Substitutions in a minibinder against a Xenorhabdus tail fibre assembly protein

The surface covered by the binder comprised a short strand, the helix and loop leading into it, and an adjoining patch of aromatic and aliphatic side chains. It belonged to the target, a lambda gpK virus tail fibre assembly protein from Xenorhabdus, and the binder was a 63-residue minibinder. All complexes were modelled, and the binding outcomes drawn from them were predicted rather than measured.

Target sequence: MLHFRKFSRYPPSNEDEKEIEKRYKAIFYRSEDNQDWYACISKFNNDTYKIKYDSNGIIVAISKDASTICPENGSIVEVELLPDNIDTLGNWQYSNGSIKLRNYTQDELIAHAYEHKKKLLSKANAVIMPLEDAVELDISTVQEITELTKWKRYRVLLNRIDCTTAPDIVWPEQPKE

Starting binder sequence: GSKLKEVYLFIEAEEMTEEQRRELEEDMAEYGLVPTEEDGIILLRGIPEEDYKDPPVDWFLNR

The two are predicted to dock like this:
Amino acid sequence: MLHFRKFSRYPPSNEDEKEIEKRYKAIFYRSEDNQDWYACISKFNNDTYKIKYDSNGIIVAISKDASTICPENGSIVEVELLPDNIDTLGNWQYSNGSIKLRNYTQDELIAHAYEHKKKLLSKANAVIMPLEDAVELDISTVQEITELTKWKRYRVLLNRIDCTTAPDIVWPEQPKE
Amino acid sequence: GSKLKEVYLFIEAEEMTEEQRRELEEDMAEYGLVPTEEDGIILLRGIPEEDYKDPPVDWFLNR
């Protein structure tokens, strides 16, 4: 199972490489142990997956054909099997010889909680507004008054949620209808 | 033999004119290679014959 780490661009080291760089603006890549990427491509098994991961361990490319992977600022590792639902959208990482769902930072977890709270508050406000209008105009039904009380209580509990405690948040239960 | 398309070389596409791009396409056609641009980098792709399993850097200098 091949693993080439930390490819970066390098300047041509001989006249042939200098000529093709000058003529076509060709880009050359070397791993941290000085392996040329163009020479690495044929070393991979055709039946394996090649995974590119970045300096933070985030998986950014997956292919059975290594030649289609640009190695710039990344590492390439060969694996036989992929987890179900793997993607290259920043949700997966390669760490300690294994593929795992990416660990979210505390700041990211807090941001997700704020978005969730904002969405729930927006829905609650949209339900409450016409109910309040009906009460204010003295044309509300008993059912509308009951629903208004339930949704206002829910909104109070939502506003009290401290998103900085993510992911350990207990969300209040939304009223039916 | 038919093998899936392989990339022989990565080329900087920054500030490349349409004329330079066309010249590259014409030059590479002689070698059976097709330039494909992705995210500012041009990939030269082709289906190599047996003698071109690894893309030698000097291969393009010999036509």
């Amino acid at each position: 199972m091949l693993h080439f780490r930390k490819f970066s661009r390098y300047p041509p080291s001989n006249e042939d490489e200098k000529e093709i760089e000058k003529r076509y603006k060709a880009i050359f890549y070397r791993s941290e142990d000085n392996q040329d990427w163009y020479a690495c491509i044929s070393k991979f098994n055709n039946d394996t997956y090649k995974i590119k991961y970045d300096s933070n361990g985030i998986i950014v490319a997956i292919s059975k054909d290594a030649s289609t992977i640009c190695p710039e600022n990344g590492s390439i590792v060969e694996v036989e099997l992929l987890p179900d639902n793997i993607d290259t959208l920043g949700n997966w990482q390669y760490s300690n010889g294994s593929i795992k769902l990416r660990n979210y930072t505390q700041d990211e977890l807090i941001a997700h909680a704020y978005e969730h709270k904002k969405k729930l508050l927006s829905k609650a406000n949209a339900v409450i507004m016409p109910l309040e209008d009906a009460v204010e105009l003295d044309i509300s039904t008993v059912q509308e008054i009951t629903e208004l009380t339930k949704w206002k209580r829910y909104r109070v509990l939502l506003n009290r949620i401290d998103c900085t405690t993510a992911p350990d948040i207990v969300w209040p239960e939304q009223p039916k209808e | 033999g038919s093998k899936l398309k392989e990339v022989y070389l990565f080329i900087e596409a920054e500030e490349m004119t349409e004329e330079q791009r066309r010249e590259l396409e014409e030059d590479m056609a002689e070698y059976g290679l097709v330039p494909t641009e992705e995210d500012g980098i041009i990939l030269l792709r082709g289906i190599p014959e047996e003698d071109y399993k690894d893309p030698p850097v000097d291969w393009f200098l010999n036509r």

In the starting model, the binder's first strand paired with the target through backbone hydrogen bonds from Phe10 to target Ile27 and from Glu12 to target Lys25. The binder's first helix rested against target Tyr24, and its third strand reached target Ile27. Each step placed one substitution in the working design, the best variant up to that point, and was compared with it.

With D54N introduced, the predicted affinity of the binder for the target fell. Asp54 sat in a binder loop without any persistent target contact, and the asparagine variant could not be placed reliably on the target. The substitution removed a negative charge, but the contacts did not explain the loss.

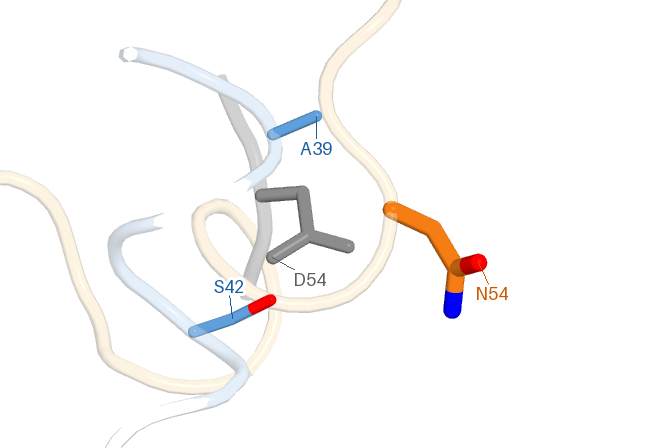
D54N overlaid on the earlier pose near target Ala39 and Ser42, with the old side chain gray, the new one orange and target residues blue. Here and below, any dashes link polar atoms that lie close in one sampled model; some don't hold up in repeat predictions, and the text doesn't count them.

Upon I11W, the complex was predicted to form less readily. Ile11, in the binder's first strand, had lain against target Tyr24 and Lys25, whereas tryptophan left the binding geometry uncertain. The indole may have been too bulky for a site occupied by a compact, branched side chain.

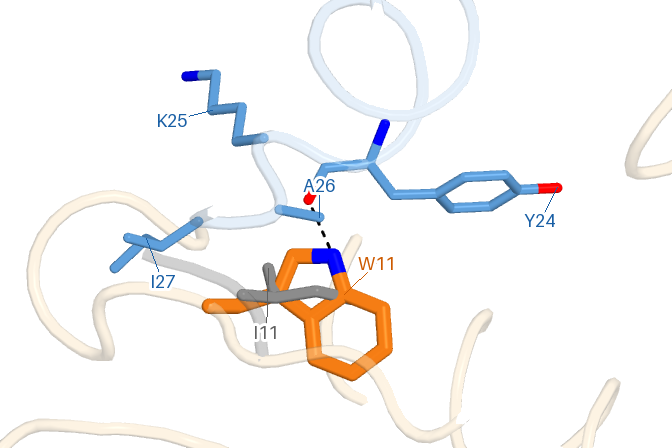
I11W with target Tyr24, Lys25, Ala26 and Ile27.

Carrying L9F, the binder was impaired in predicted binding relative to the working design. Leu9 of the first strand had nestled among target Ile20, Ala26 and Tyr38. Phenylalanine gave no dependable model of the complex, suggesting that a rigid ring fitted this hydrophobic recess poorly.

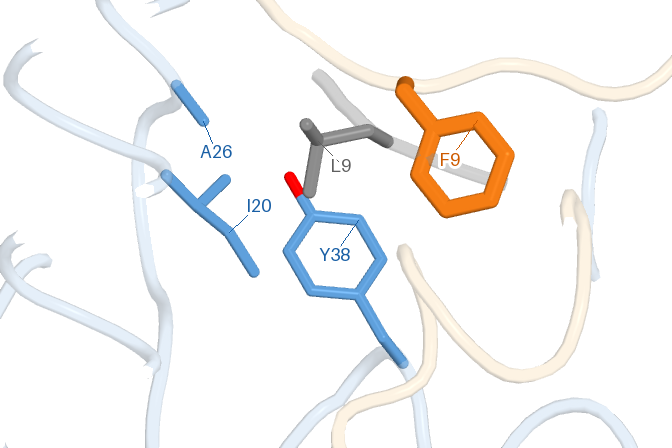
L9F with target Ile20, Ala26 and Tyr38.

Once F10D was made, the binder was expected to grip the target more loosely. Phe10 had extended from the first strand onto target Tyr29, Tyr38, Ile69, Cys70 and Pro71. The aspartate variant had no well-defined bound position, plausibly because burying a carboxylate in this largely nonpolar patch was costly.

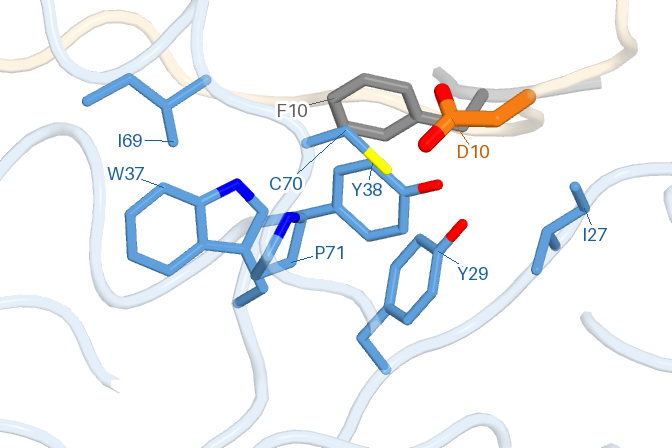
F10D overlaid on the earlier pose, with target Tyr29, Tyr38, Ile69, Cys70 and Pro71.

With L24V, computed binding came out weaker than for the working design. Leu24, in the binder's first helix, had touched target Tyr24, and no reliable arrangement emerged with valine. Its shorter reach and lower helix propensity could each have contributed.

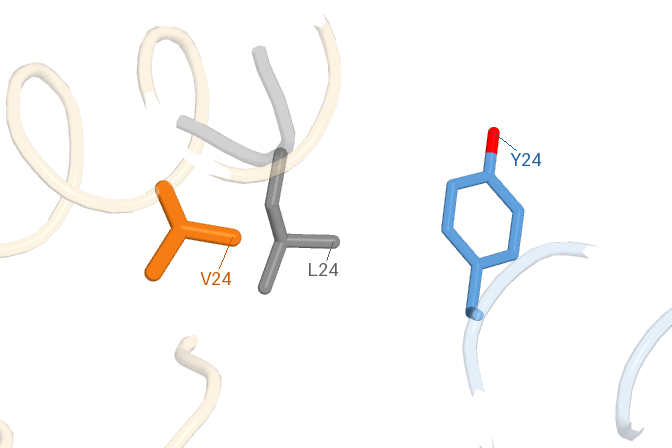
L24V overlaid on the earlier pose beside target Tyr24.

With I41W introduced, the modelled affinity dropped. Ile41 in the binder's third strand had made an aliphatic contact with target Ile27, but the tryptophan variant could not be positioned with confidence. The larger side chain may have crowded the paired strands.

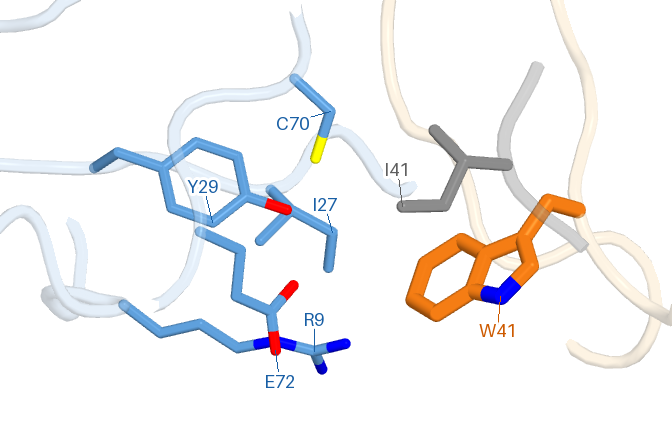
I41W with target Arg9, Ile27, Tyr29, Cys70 and Glu72.

Upon L9V, the complex was expected to form less readily. The contacts of binder Leu9 with target Ile20, Ala26 and Tyr38 gave way to an uncertain interface. Since both a smaller and a larger hydrophobic residue had fared worse, the recess appeared to select for the size and shape of leucine.

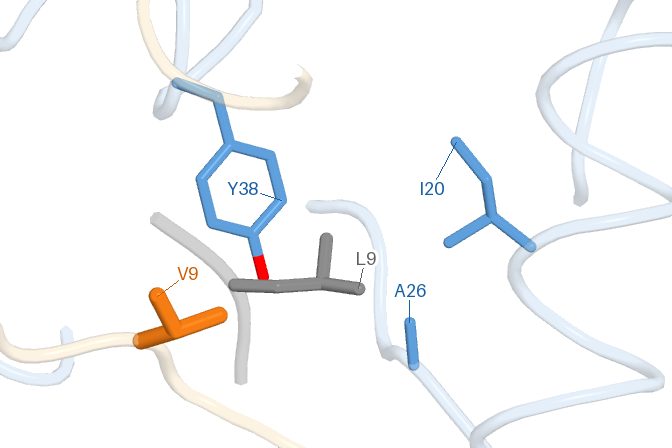
L9V with target Ile20, Ala26 and Tyr38.

Carrying I11Y, the binder showed poorer predicted binding than the working design. No trustworthy arrangement replaced the packing of binder Ile11 against target Tyr24 and Lys25. Together with the tryptophan result, this suggested that large aromatic residues did not suit the position. The starting sequence remained the working design.

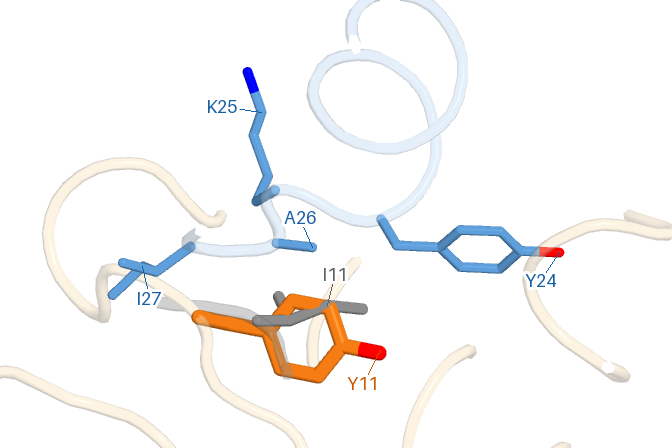
I11Y with target Tyr24, Lys25, Ala26 and Ile27.

Once E12D was made, the binder was predicted to grip the target far more tightly. Asp12 in the first strand retained the salt bridge to target Arg9, the backbone hydrogen bond to Lys25 and the contact with Ile27, but no longer packed against Lys25. Binder Glu15 now lay against that lysine, and binder Tyr8 met target Ile41 and Ser67. Binder Val7 lost its hydrogen bond to target Ser67, and binder Met28 lost contact with target Tyr24. The shorter acid may have held the same charge pair with less flexibility, letting the strand seat better. E12D was carried forward.

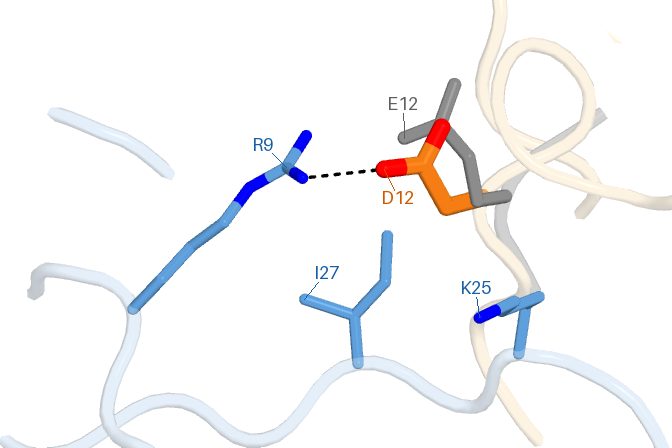
E12D with target Arg9, Lys25 and Ile27.

With R45M, predicted binding came out weaker. In the working design, Arg45 of the third strand formed a salt bridge with target Asp65 and a hydrogen bond to target Ser67. Methionine made no lasting contact, and binder Phe60 also parted from target Ile20. The charged, hydrogen-bonding end of arginine therefore seemed useful here, and it was retained.

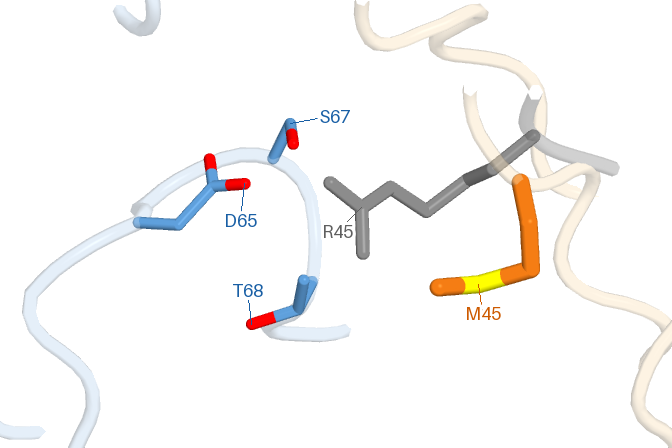
R45M with target Asp65, Ser67 and Thr68.

With F10P introduced, the predicted affinity fell sharply. Besides its ring contacts, binder Phe10 had used its backbone to hydrogen-bond with target Ile27 and Tyr38, and the proline variant lacked a credible bound arrangement. Proline has no amide hydrogen and restricts the backbone, so it probably disrupted the strand pairing.

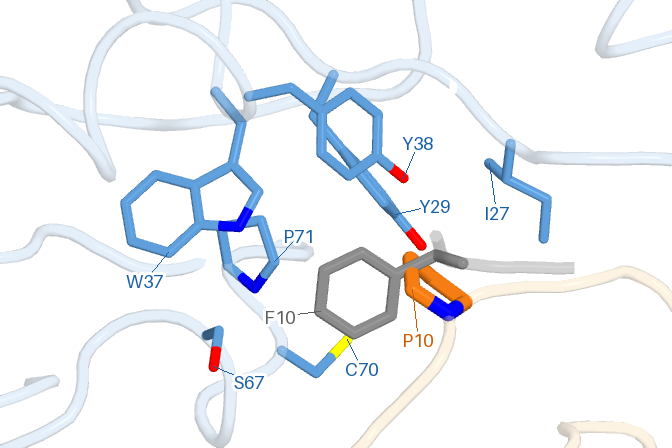
F10P with target Ile27, Tyr29, Tyr38, Cys70 and Pro71.

Upon E23I, the complex was predicted to form more readily. Glu23 in the binder's first helix had both leaned on target Arg23 and formed a salt bridge with it. Isoleucine kept the packing without the charge pair, and binder Leu9 gained a contact with target Tyr24. Nonpolar contact with the arginine's long side chain apparently served better, perhaps because binder Asp27 could satisfy its charge. The working design became E12D/E23I.

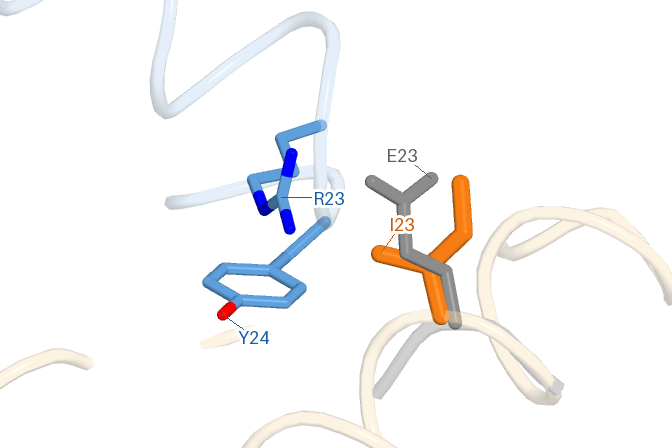
E23I with target Arg23 and Tyr24.

Carrying F10V, the binder was essentially unchanged in predicted binding. Valine preserved the backbone hydrogen bonds to target Ile27 and Tyr38 and the packing against Tyr29 and Tyr38, but did not reach Ile69, Cys70 or Pro71. Binder Arg45 and Val57 gained packing against target Ser67 and Glu19, respectively, while binder Ile41 left target Ile27 and binder Asp58 approached the like-charged target Asp16. A hydrophobic residue suited to a strand thus appeared sufficient, which aspartate and proline were not. The working design kept Phe10.

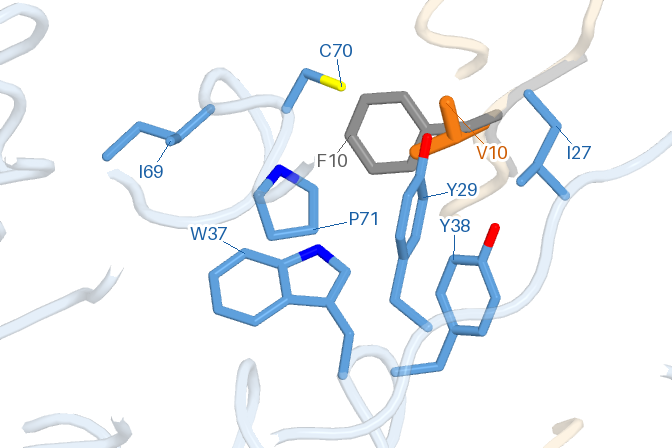
F10V with target Ile27, Tyr29, Tyr38, Ile69, Cys70 and Pro71.

Once M16N was made, the binder was expected to hold the target more loosely. Met16, in the loop after the first strand, had covered target Tyr24 and Lys25, whereas asparagine made a hydrogen bond to the Tyr24 backbone. Binder Leu9, Ile41 and Leu43 lost their respective contacts with target Tyr24, Ile27 and Thr68, although binder Val7 gained target Thr68 and binder Ile11 gained target Ala26. The new polar bond seemingly did not repay the lost hydrophobic packing.

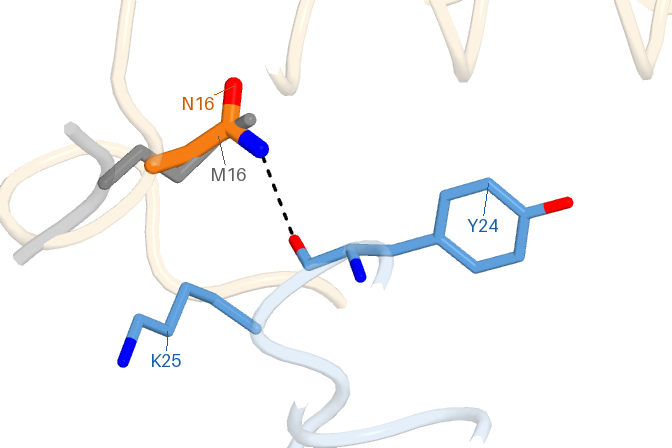
M16N with target Tyr24 and Lys25.

With D12W, computed binding came out far weaker than for the working design. Binder Asp12 had paired with target Arg9 while bonding to the backbone of target Lys25, and the tryptophan variant found no convincing placement. Loss of the charge and added bulk beside the paired strands were both likely causes.

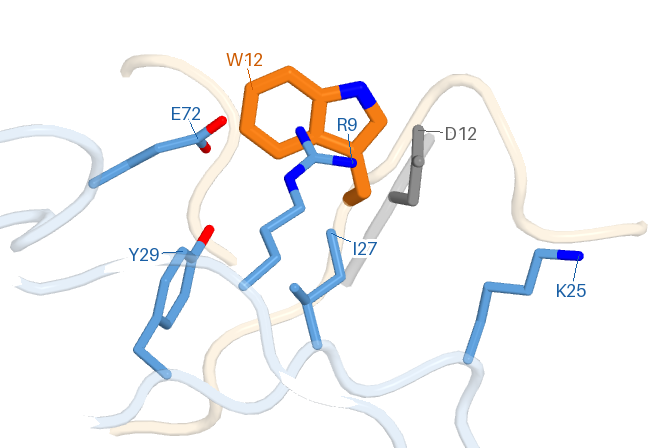
D12W with target Arg9, Lys25, Ile27, Tyr29 and Glu72.

With D27Y introduced, the modelled affinity fell steeply. Asp27 in the binder's first helix had formed a salt bridge with target Arg23 and had both touched and hydrogen-bonded to target Tyr24. With tyrosine the interface was unresolved, presumably because a large neutral ring could not serve both partners as the small carboxylate had.

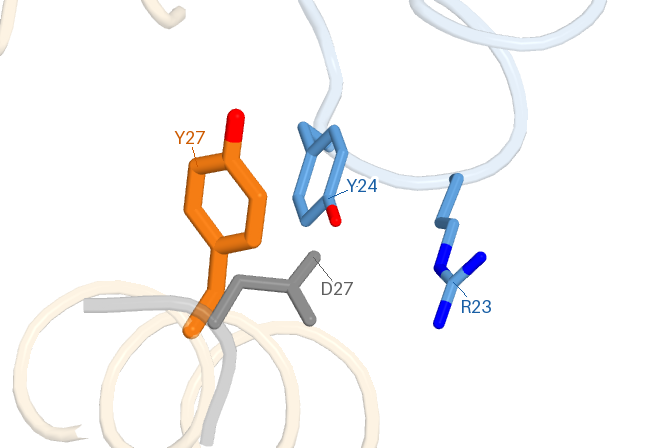
D27Y with target Arg23 and Tyr24.

Upon P48L, the complex was predicted to form more readily. Neither proline nor leucine at this position in the binder's third strand was in sustained contact with the target, so the contacts offered no explanation. An effect on the binder's own fold was possible. P48L joined the working design.

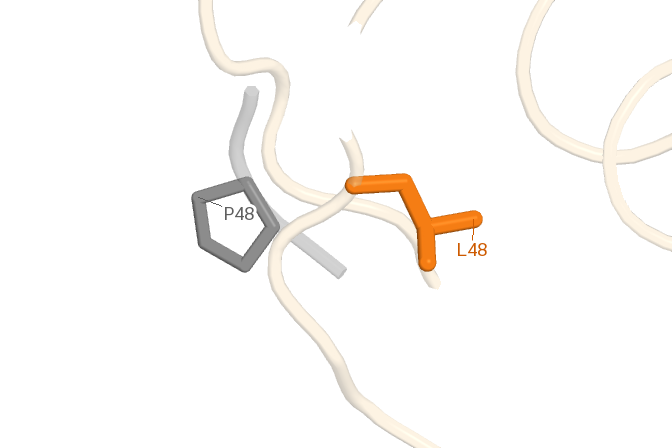
P48L with the earlier binder overlaid on the new pose and no target residue near enough to be drawn.

Carrying E15Q, the binder was about equal to the working design in predicted binding. Glutamate and glutamine at this loop position both rested against target Lys25, suggesting that the contact depended little on negative charge. The substitution was not carried forward.

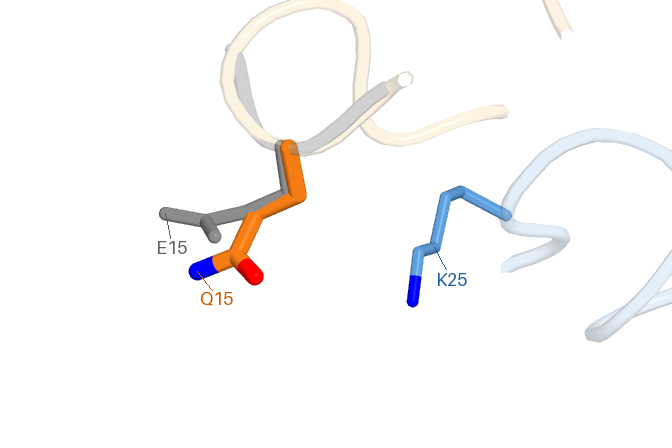
E15Q with target Lys25.

The best design overall was E12D/E23I/P48L. It was predicted to bind far better than the starting design, and its interface was modelled with confidence.

Final binder sequence: GSKLKEVYLFIDAEEMTEEQRRILEEDMAEYGLVPTEEDGIILLRGILEEDYKDPPVDWFLNR

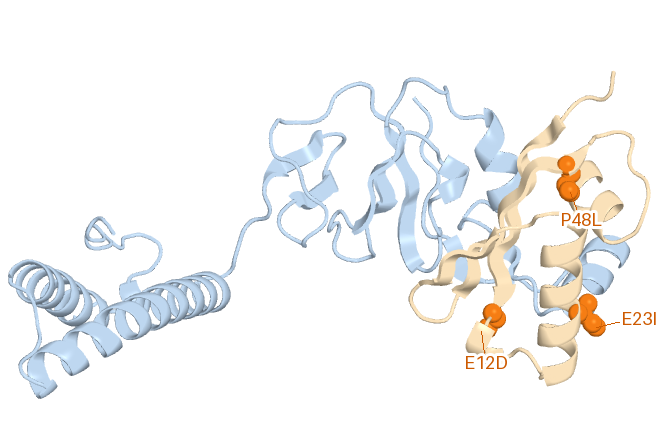
The whole final complex, with the target pale blue, the binder pale orange and the side chains of E12D/E23I/P48L as orange spheres.

The predictions favored a binder whose first strand paired with the target backbone at Lys25 and Ile27. Along that strand they favored leucine at position 9 for the recess formed by target Ile20, Ala26 and Tyr38, phenylalanine or valine at 10 against target Tyr29 and Tyr38, isoleucine over large aromatics at 11, and the short acid aspartate at 12 opposite target Arg9. Around target Arg23 and Tyr24, they favored hydrophobic packing from binder Met16, Ile23 and Leu24 together with the carboxylate of Asp27. In the binder's third strand they favored Ile41 against target Ile27, Arg45 opposite target Asp65 and, away from the interface, Leu48.

The predictions disfavored added aromatic bulk at binder positions 9, 11, 12, 27 and 41, shortening of Leu9 or Leu24 to valine, aspartate or proline at 10, and a small polar residue at 16. They also weighed against removing the charges of Asp12, Asp27 and Arg45 and, for reasons the contacts did not reveal, that of Asp54.